# Mutating a minibinder against an Rrf2 family regulator

The target is an Rrf2 family transcriptional regulator from Gammaproteobacteria.

Target sequence: MKISSKARYAIQSMLQLALSPDARPVTLSQLTQQQGISPSYLEQLLAGLRGQTLVSGVRGPGGGYRLAKAADKISIEDIIIAVHEEHVIRPPKSQHEDSLYNDMWWDLSERLQSFLTGISLADLMAREDVQRHLHEQHLLKGRQPETMA

Starting minibinder: MTEEEKEEFVEKVERYVLLFEEQDRSLLSGDIDVIEEIAELFEELLEWYDEVDPELGVKAWRRVQEKLAERRQ

Predicted starting complex, target first:
């Protein structure tokens, strides 16, 4: 199970929720259409995100999913932890005979965790590439009907 | 591990650590592709965990510490 593929889809789904106009809930169907993955796989990711209180469900007509926290309070590390059942980025335990060896694996892990903890979902929302993607989707949907009848 | 694989491991450890020291945080923090690449590097290093003996690990770590000391000058 690769951390990178689950992480990418989970982050992209969270980003779609964060960018929803007027914070409207996003349906499972809308998420699967945008991500191009099976509904079953996406439901698995959403269950993890709900379990860590990053996403909440909204029942009934007009329902779906939305963020359970402000985007600037959600780190990339939070998202990755939520969708992985195992802590695959933790260093293996070793004894003091290998203290310098343990320092290496610990440092490698701490650098990744600090990096991911330091990036918020709000940081991703501000990126030019994400804003360009939204602009392209807006152009595909957006028309200018207000000037013509 | 072959001698080629041992050198590859040492180089990946160095590349991984230096990415965090050399890259602009604003450039790294907002790019999902960069985030994914860094995570993949870490997973690749972990795949060698059971094969890397302590001596190789110490060698890799000392090379990294030497590079970091050079940058602080």
């Amino acid at each position: 199970m690769k951390i990178s593929s689950k992480a990418r889809y989970a982050i992209q789904s969270m980003l779609q929720l964060a960018l929803s106009p007027d914070a409207r809930p996003v349906t499972l169907s809308q998420l699967t259409q945008q991500q191009g993955i099976s509904p079953s796989y996406l439901e698995q990711l959403l269950a993890g995100l709900r379990g860590q209180t990053l996403v909440s469900g909204v029942r009934g007509p007009g329902g779906g999913y939305r963020l359970a926290k402000a985007a600037d309070k959600i780190s990339i590390e939070d998202i990755i932890i939520a969708v992985h059942e195992e802590h695959v980025i933790r260093p293996p335990k070793s004894q003091h005979e290998d203290s310098l060896y343990n320092d290496m694996w610990w440092d490698l892990s701490e650098r990744l965790q600090s990096f991911l903890t330091g990036i918020s979902l709000a940081d991703l929302m501000a990126r030019e590439d994400v804003q360009r993607h939204l602009h392209e989707q807006h152009l595909l949907k957006g028309r200018q009907p207000e000037t013509m009848a | 591990m072959t001698e080629e694989e041992k050198e590859e491991f040492v180089e990946k450890v160095e590349r991984y650590v230096l990415l965090f020291e050399e890259q602009d945080r604003s450039l790294l923090s907002g790019d999902i592709d960069v985030i994914e690449e860094i995570a993949e590097l870490f997973e690749e290093l972990l795949e060698w965990y059971d094969e890397v003996d302590p001596e190789l690990g110490v060698k890799a770590w000392r090379r990294v510490q030497e590079k970091l000391a050079e940058r602080r000058q």

All structures and binding effects described here are computed, not measured.

## Design 1: G30P+D53T

Binder loop residues Gly30 and Asp53 only graze the target, at Leu124/Arg127 and Tyr101 respectively. Predicted affinity increases, making this the current lead. Thr53 remains peripheral, while Pro30 packs against target Phe115 and Ile119, plausibly adding hydrophobic burial and stiffening the loop.

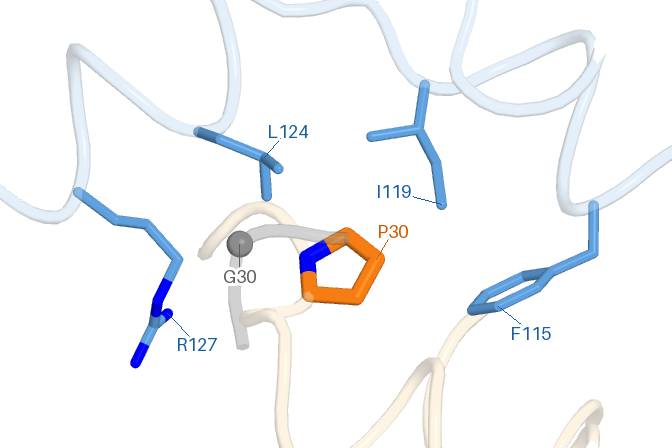
G30P near target Phe115 and Ile119, with the old side chain gray, the new orange and target residues blue. Each close-up shows one of several predicted models, with close polar atoms joined by dashes; a bond that most other predictions lack is treated as absent in the text.

## Design 2: D31N+L46Y

Binder Asp31 forms a salt bridge with target Arg127, and Leu46 contacts target Pro91 and Trp105. Predicted affinity is unchanged, so the current lead stays. Asn31 still touches Arg127 and Tyr46 fits loosely, suggesting that neither original interaction is critical.

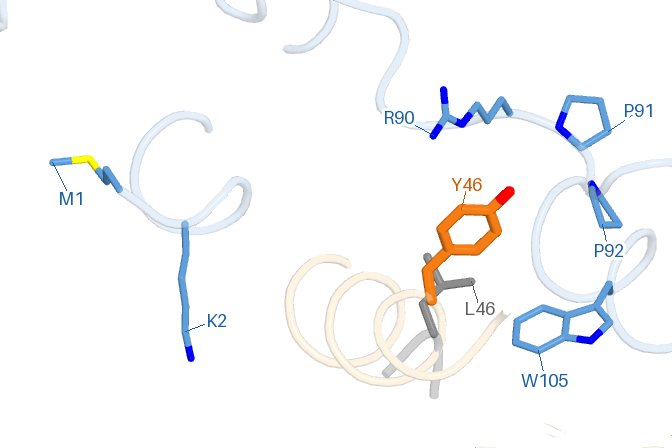
L46Y beside target Pro91, Pro92 and Trp105.

## Design 3: Y16A+F20H

In helix 1, Tyr16 hydrogen-bonds to the backbone of target Leu108, while Phe20 meets target Arg111, Leu112 and Phe115. The pair is computed to be neutral and is not kept. Ala16 loses contact, but a hydrogen bond from His20 to Arg111 may compensate.

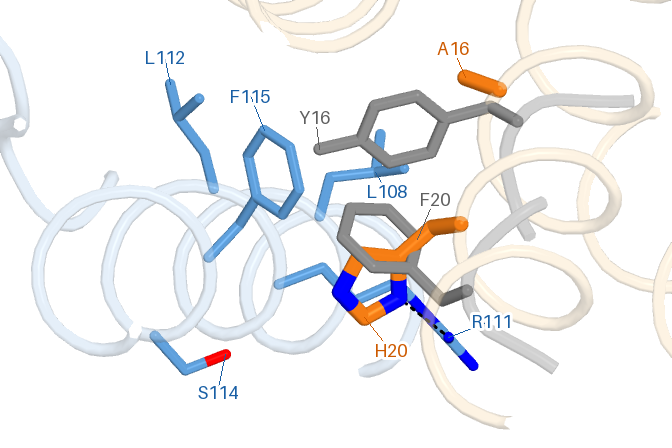
Y16A+F20H near target Leu108, Arg111 and Phe115.

## Design 4: E40R+W61Q

Binder Glu40 has no steady partner, and Trp61 in helix 3 lies against target Met104 and Asp107. The modelled interface improves, and this becomes the current lead. Arg40 brushes target Ser4 and Gln61 retains only Met104, contacts that do not explain the gain.

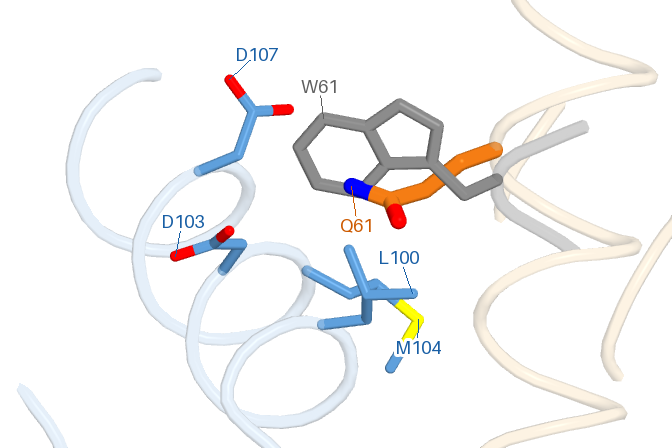
W61Q near target Met104 and Asp107.

## Design 5: I32L+V34N+A39N+L45M

Along helix 2, Ile32 contacts target Arg8, Ile11 and Gln12, Val34 skims Phe115, Ala39 meets Ser4, and Leu45 meets Trp105. The combination is predicted to weaken binding greatly and is discarded. Leu32 loses Arg8, Asn34 grazes Arg127, and Met45 adds Leu108. Asn39 hydrogen-bonds to the target's Ile3 backbone, a bond that binder Glu43 loses. Polar amides may suit this largely hydrophobic face poorly.

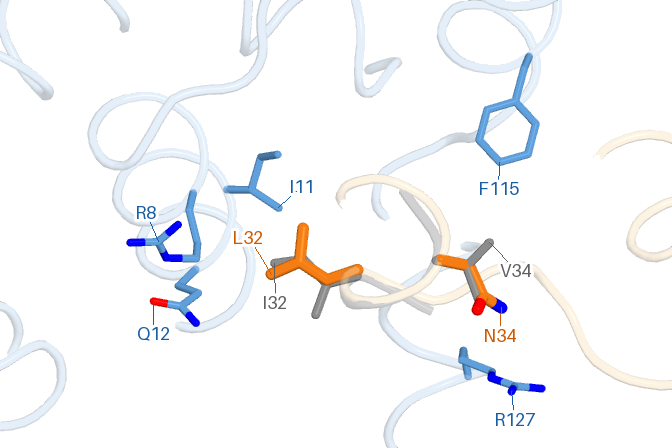
I32L+V34N near target Arg8, Ile11, Gln12 and Phe115.

## Design 6: L28V+D33S+E43D+V58P

Binder Leu28 contacts target Arg127, Asp33 pairs with Arg8, Glu43 binds the Ile3 backbone, and Val58 touches Leu100. Predicted affinity decreases sharply, and the current lead stands. Asp43 adds hydrogen bonds to target Ser4, but Val28 loosens and Ser33 and Pro58 disengage. The lost salt bridge and a proline within helix 3 are plausible causes.

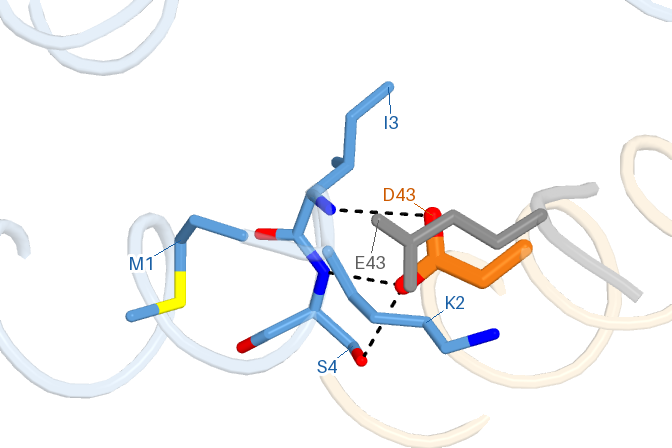
E43D beside target Lys2, Ile3 and Ser4.

## Design 7: D31F+E36N

Binder Asp31 and Glu36 form salt bridges with target Arg127 and Arg8, respectively. The change is computed to be strongly unfavorable and is dropped. Both bridges vanish, and Phe31 reaches target Ile119 and Leu124 while binder Pro30 loses Phe115. Since Design 2 tolerates an uncharged residue 31, the ring's bulk or the loss of Glu36 is the likelier cause.

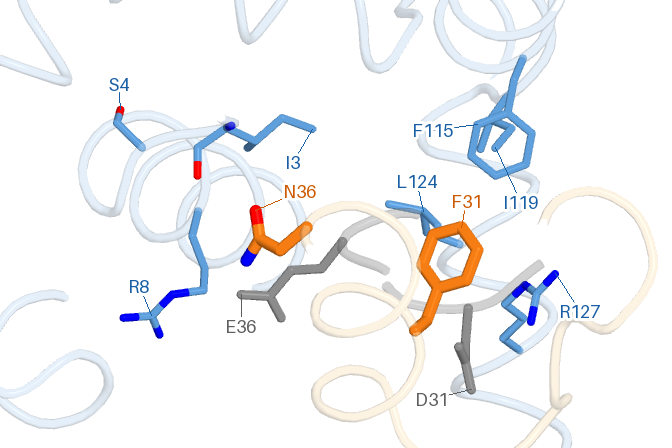
D31F+E36N near target Arg8, Ile119, Leu124 and Arg127.

## Design 8: L28E+A39L+F42Y+G57A

Binder Leu28 touches target Arg127, Ala39 meets Ser4, and Gly57 grazes Met104. Binder Phe42 sits among target Ile89, Leu108, Ser109 and Leu112. The set is predicted to stabilize the complex and becomes the current lead.

Glu28 pairs with target Arg127, despite nearby Glu128. Leu39 reaches Ile80 and Leu112, Tyr42 adds a hydrogen bond to the Ile89 backbone, and Ala57 rests on Met104. Fuller packing and new polar partners probably help, though no mutation is tested alone.

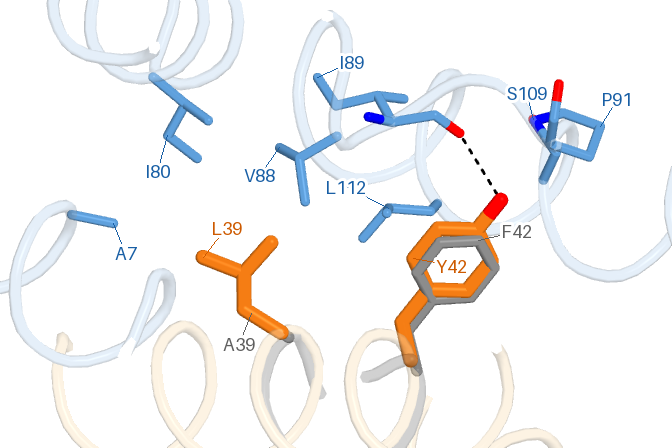
A39L+F42Y among target Ile80, Ile89 and Leu112.

## Design 9: S29P+Q61L

Binder Ser29 touches target Asp123 and hydrogen-bonds through its backbone to Arg127, while Gln61 contacts Met104. Predicted affinity holds steady, and neither mutation is kept. Both replacements preserve these contacts, which probably explains the tolerance.

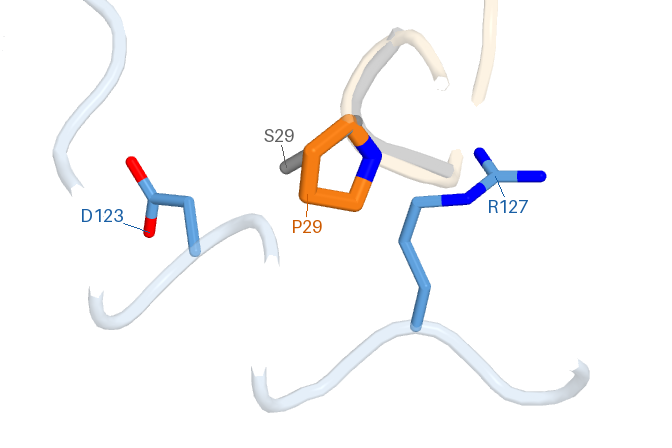
S29P beside target Asp123 and Arg127.

## Design 10: I32V+V58A

Binder Ile32 lies against target Arg8, Ile11 and Gln12, and Val58 against Leu100. The modelled interface is about as good as before, so the current lead remains. Val32 keeps only Arg8 and Ala58 scarcely reaches Leu100. A new salt bridge between binder Glu21 and target Arg111 may offset the trimming.

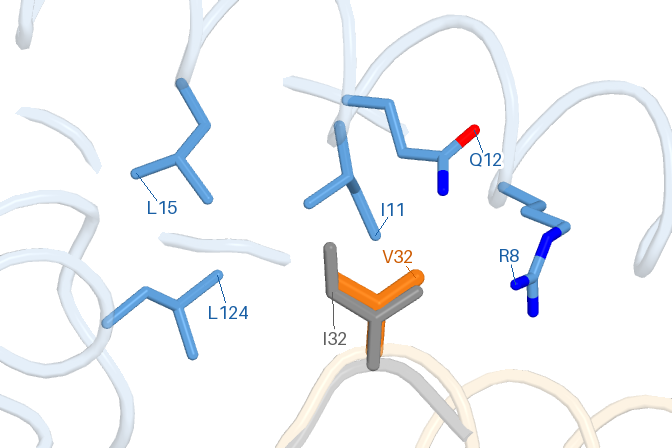
I32V near target Arg8, Ile11 and Gln12.

## Design 11: Y16H+Q61L

Binder Tyr16 packs against and hydrogen-bonds to target Leu108, and Gln61 contacts Met104. This pair is predicted to weaken binding and is set aside. Leu61 keeps its contact, whereas His16 hardly reaches Leu108. Design 9 tolerates Leu61, which implicates histidine, although lost contact alone is an incomplete explanation given Ala16 in Design 3.

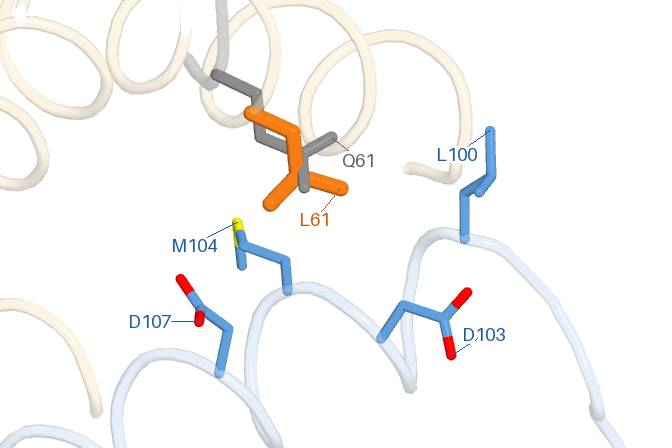
Q61L near target Leu100 and Met104.

## Design 12: D24N+Y49K

Binder Asp24 has no steady partner, while Tyr49 contacts target Pro92, Ser94, Tyr101 and Trp105, hydrogen-bonding to all but Trp105. Predicted affinity changes little, and the current lead stays. Asn24 remains free, and Lys49 keeps Pro92 and its own backbone bond to Tyr101, which may suffice.

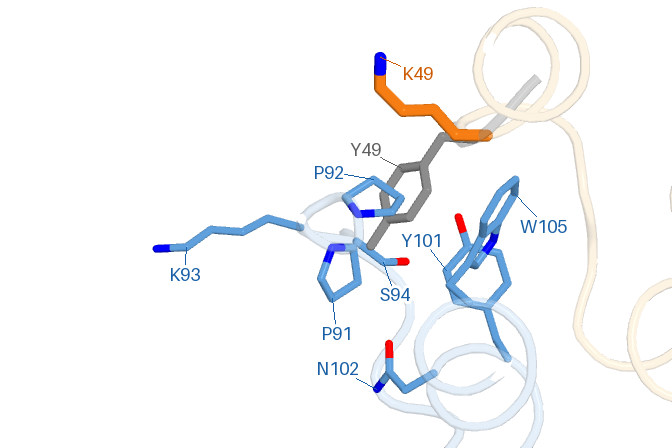
Y49K near target Pro92, Ser94, Tyr101 and Trp105.

## Design 13: F20I+Q61L

Binder Phe20 contacts target Arg111, Leu112 and Phe115, and Gln61 touches Met104. The mutations are computed to be neutral and are not retained. Leu61 still meets Met104, and Ile20 keeps Arg111 and Phe115, suggesting that position 20 need not be aromatic.

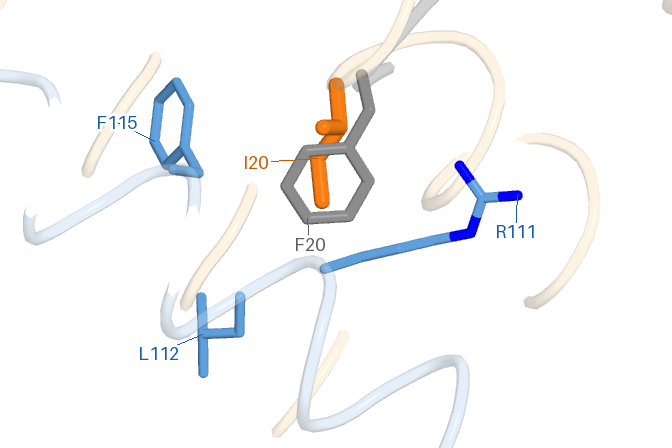
F20I beside target Arg111, Leu112 and Phe115.

## Design 14: Y16F+E28M+I32T+E43R

Binder Tyr16 and Glu43 hydrogen-bond to the target backbone at Leu108 and Ile3, Glu28 pairs with Arg127, and Ile32 contacts Arg8, Ile11 and Gln12. The modelled interface deteriorates, so the current lead is kept. Phe16 and Met28 pack without their predecessors' polar bonds, Thr32 loosens, and Arg43 moves to target Val88. Binder Asp33 also loses Arg8, so the cost may be cumulative.

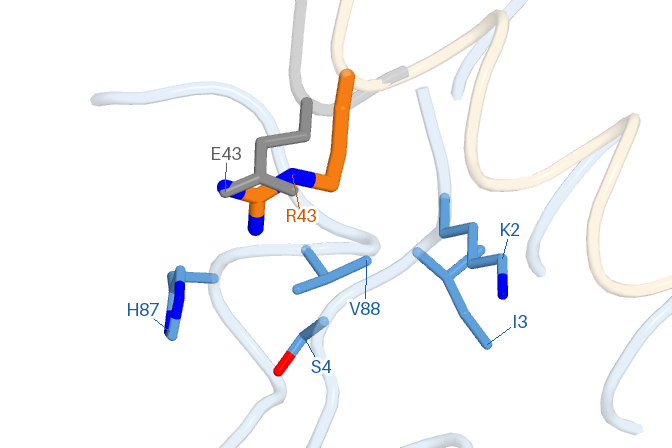
E43R near target Lys2, Ile3 and Val88.

## Design 15: D31Q+Q61K

Binder Asp31 pairs with target Arg127, and Gln61 contacts Met104. Predicted affinity is essentially the same, leaving the current lead in place. Gln31 touches Arg127 without a salt bridge, while Lys61 forms one with target Asp103, possibly an even trade.

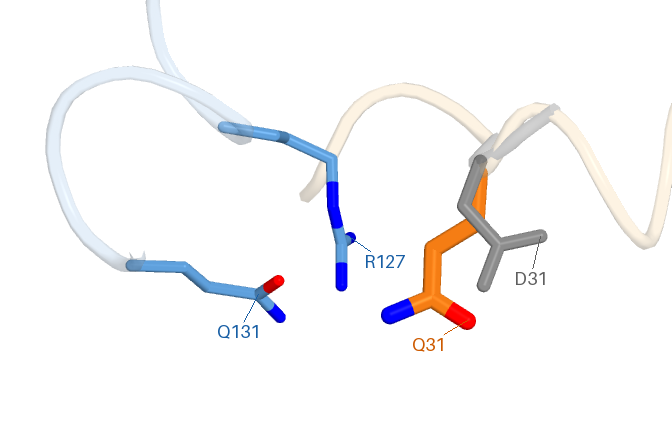
D31Q near target Arg127 and Gln131.

## Design 16: Y16H+V17A+S29A+Y49R

Binder Tyr16 contacts target Leu108, Val17 meets Arg111, Ser29 touches Asp123 and Arg127, and Tyr49 spans Pro92, Ser94, Tyr101 and Trp105. The combination is predicted to destabilize the complex and is not adopted. Ala29 preserves its contacts, but His16 and Ala17 loosen and Arg49 keeps only Trp105. Binder Ile35 also loses target Phe115 and Ile119. Thinner packing probably contributes, and His16 again accompanies a decline.

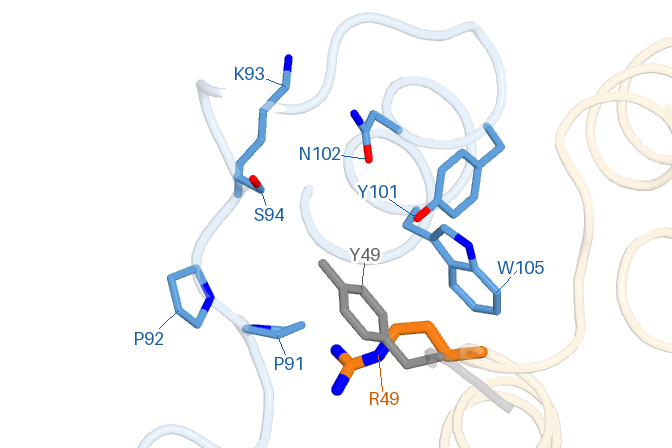
Y49R near target Pro92, Ser94 and Trp105.

## What the predictions favor

The best is Design 8, which carries L28E+G30P+A39L+E40R+F42Y+D53T+G57A+W61Q. Its predicted affinity is far above that of the starting minibinder, and its interface is modelled with confidence.

Final sequence: MTEEEKEEFVEKVERYVLLFEEQDRSLESPDIDVIEEILRLYEELLEWYDEVTPELAVKAQRRVQEKLAERRQ

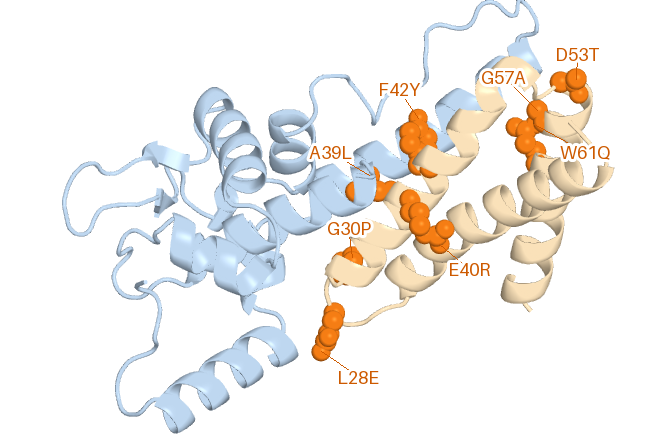
The final complex, with the target pale blue, the binder pale orange and mutated side chains as orange spheres.

The predictions favor a hydrophobic center. Binder Pro30, Ile35 and Ile38 cover target Phe115, Leu39 reaches Ile80 and Leu112, and Phe9, Leu45 and Leu46 meet Trp105. Binder Tyr42 combines packing with a hydrogen bond to the target backbone.

Around this center, the models favor acidic binder residues: Asp33 and Glu36 facing target Arg8, Glu28 facing Arg127, and Glu43 at the Ile3 backbone. Tyrosine is the safest choice at binder position 16, whereas positions 20, 29 and 61 accept varied side chains.

Mutations to avoid, all judged in combination, include histidine at binder position 16, asparagine at 34 or 39, phenylalanine at 31 and proline within helix 3. Every design that loses a salt bridge to target Arg8 is also predicted to bind more weakly.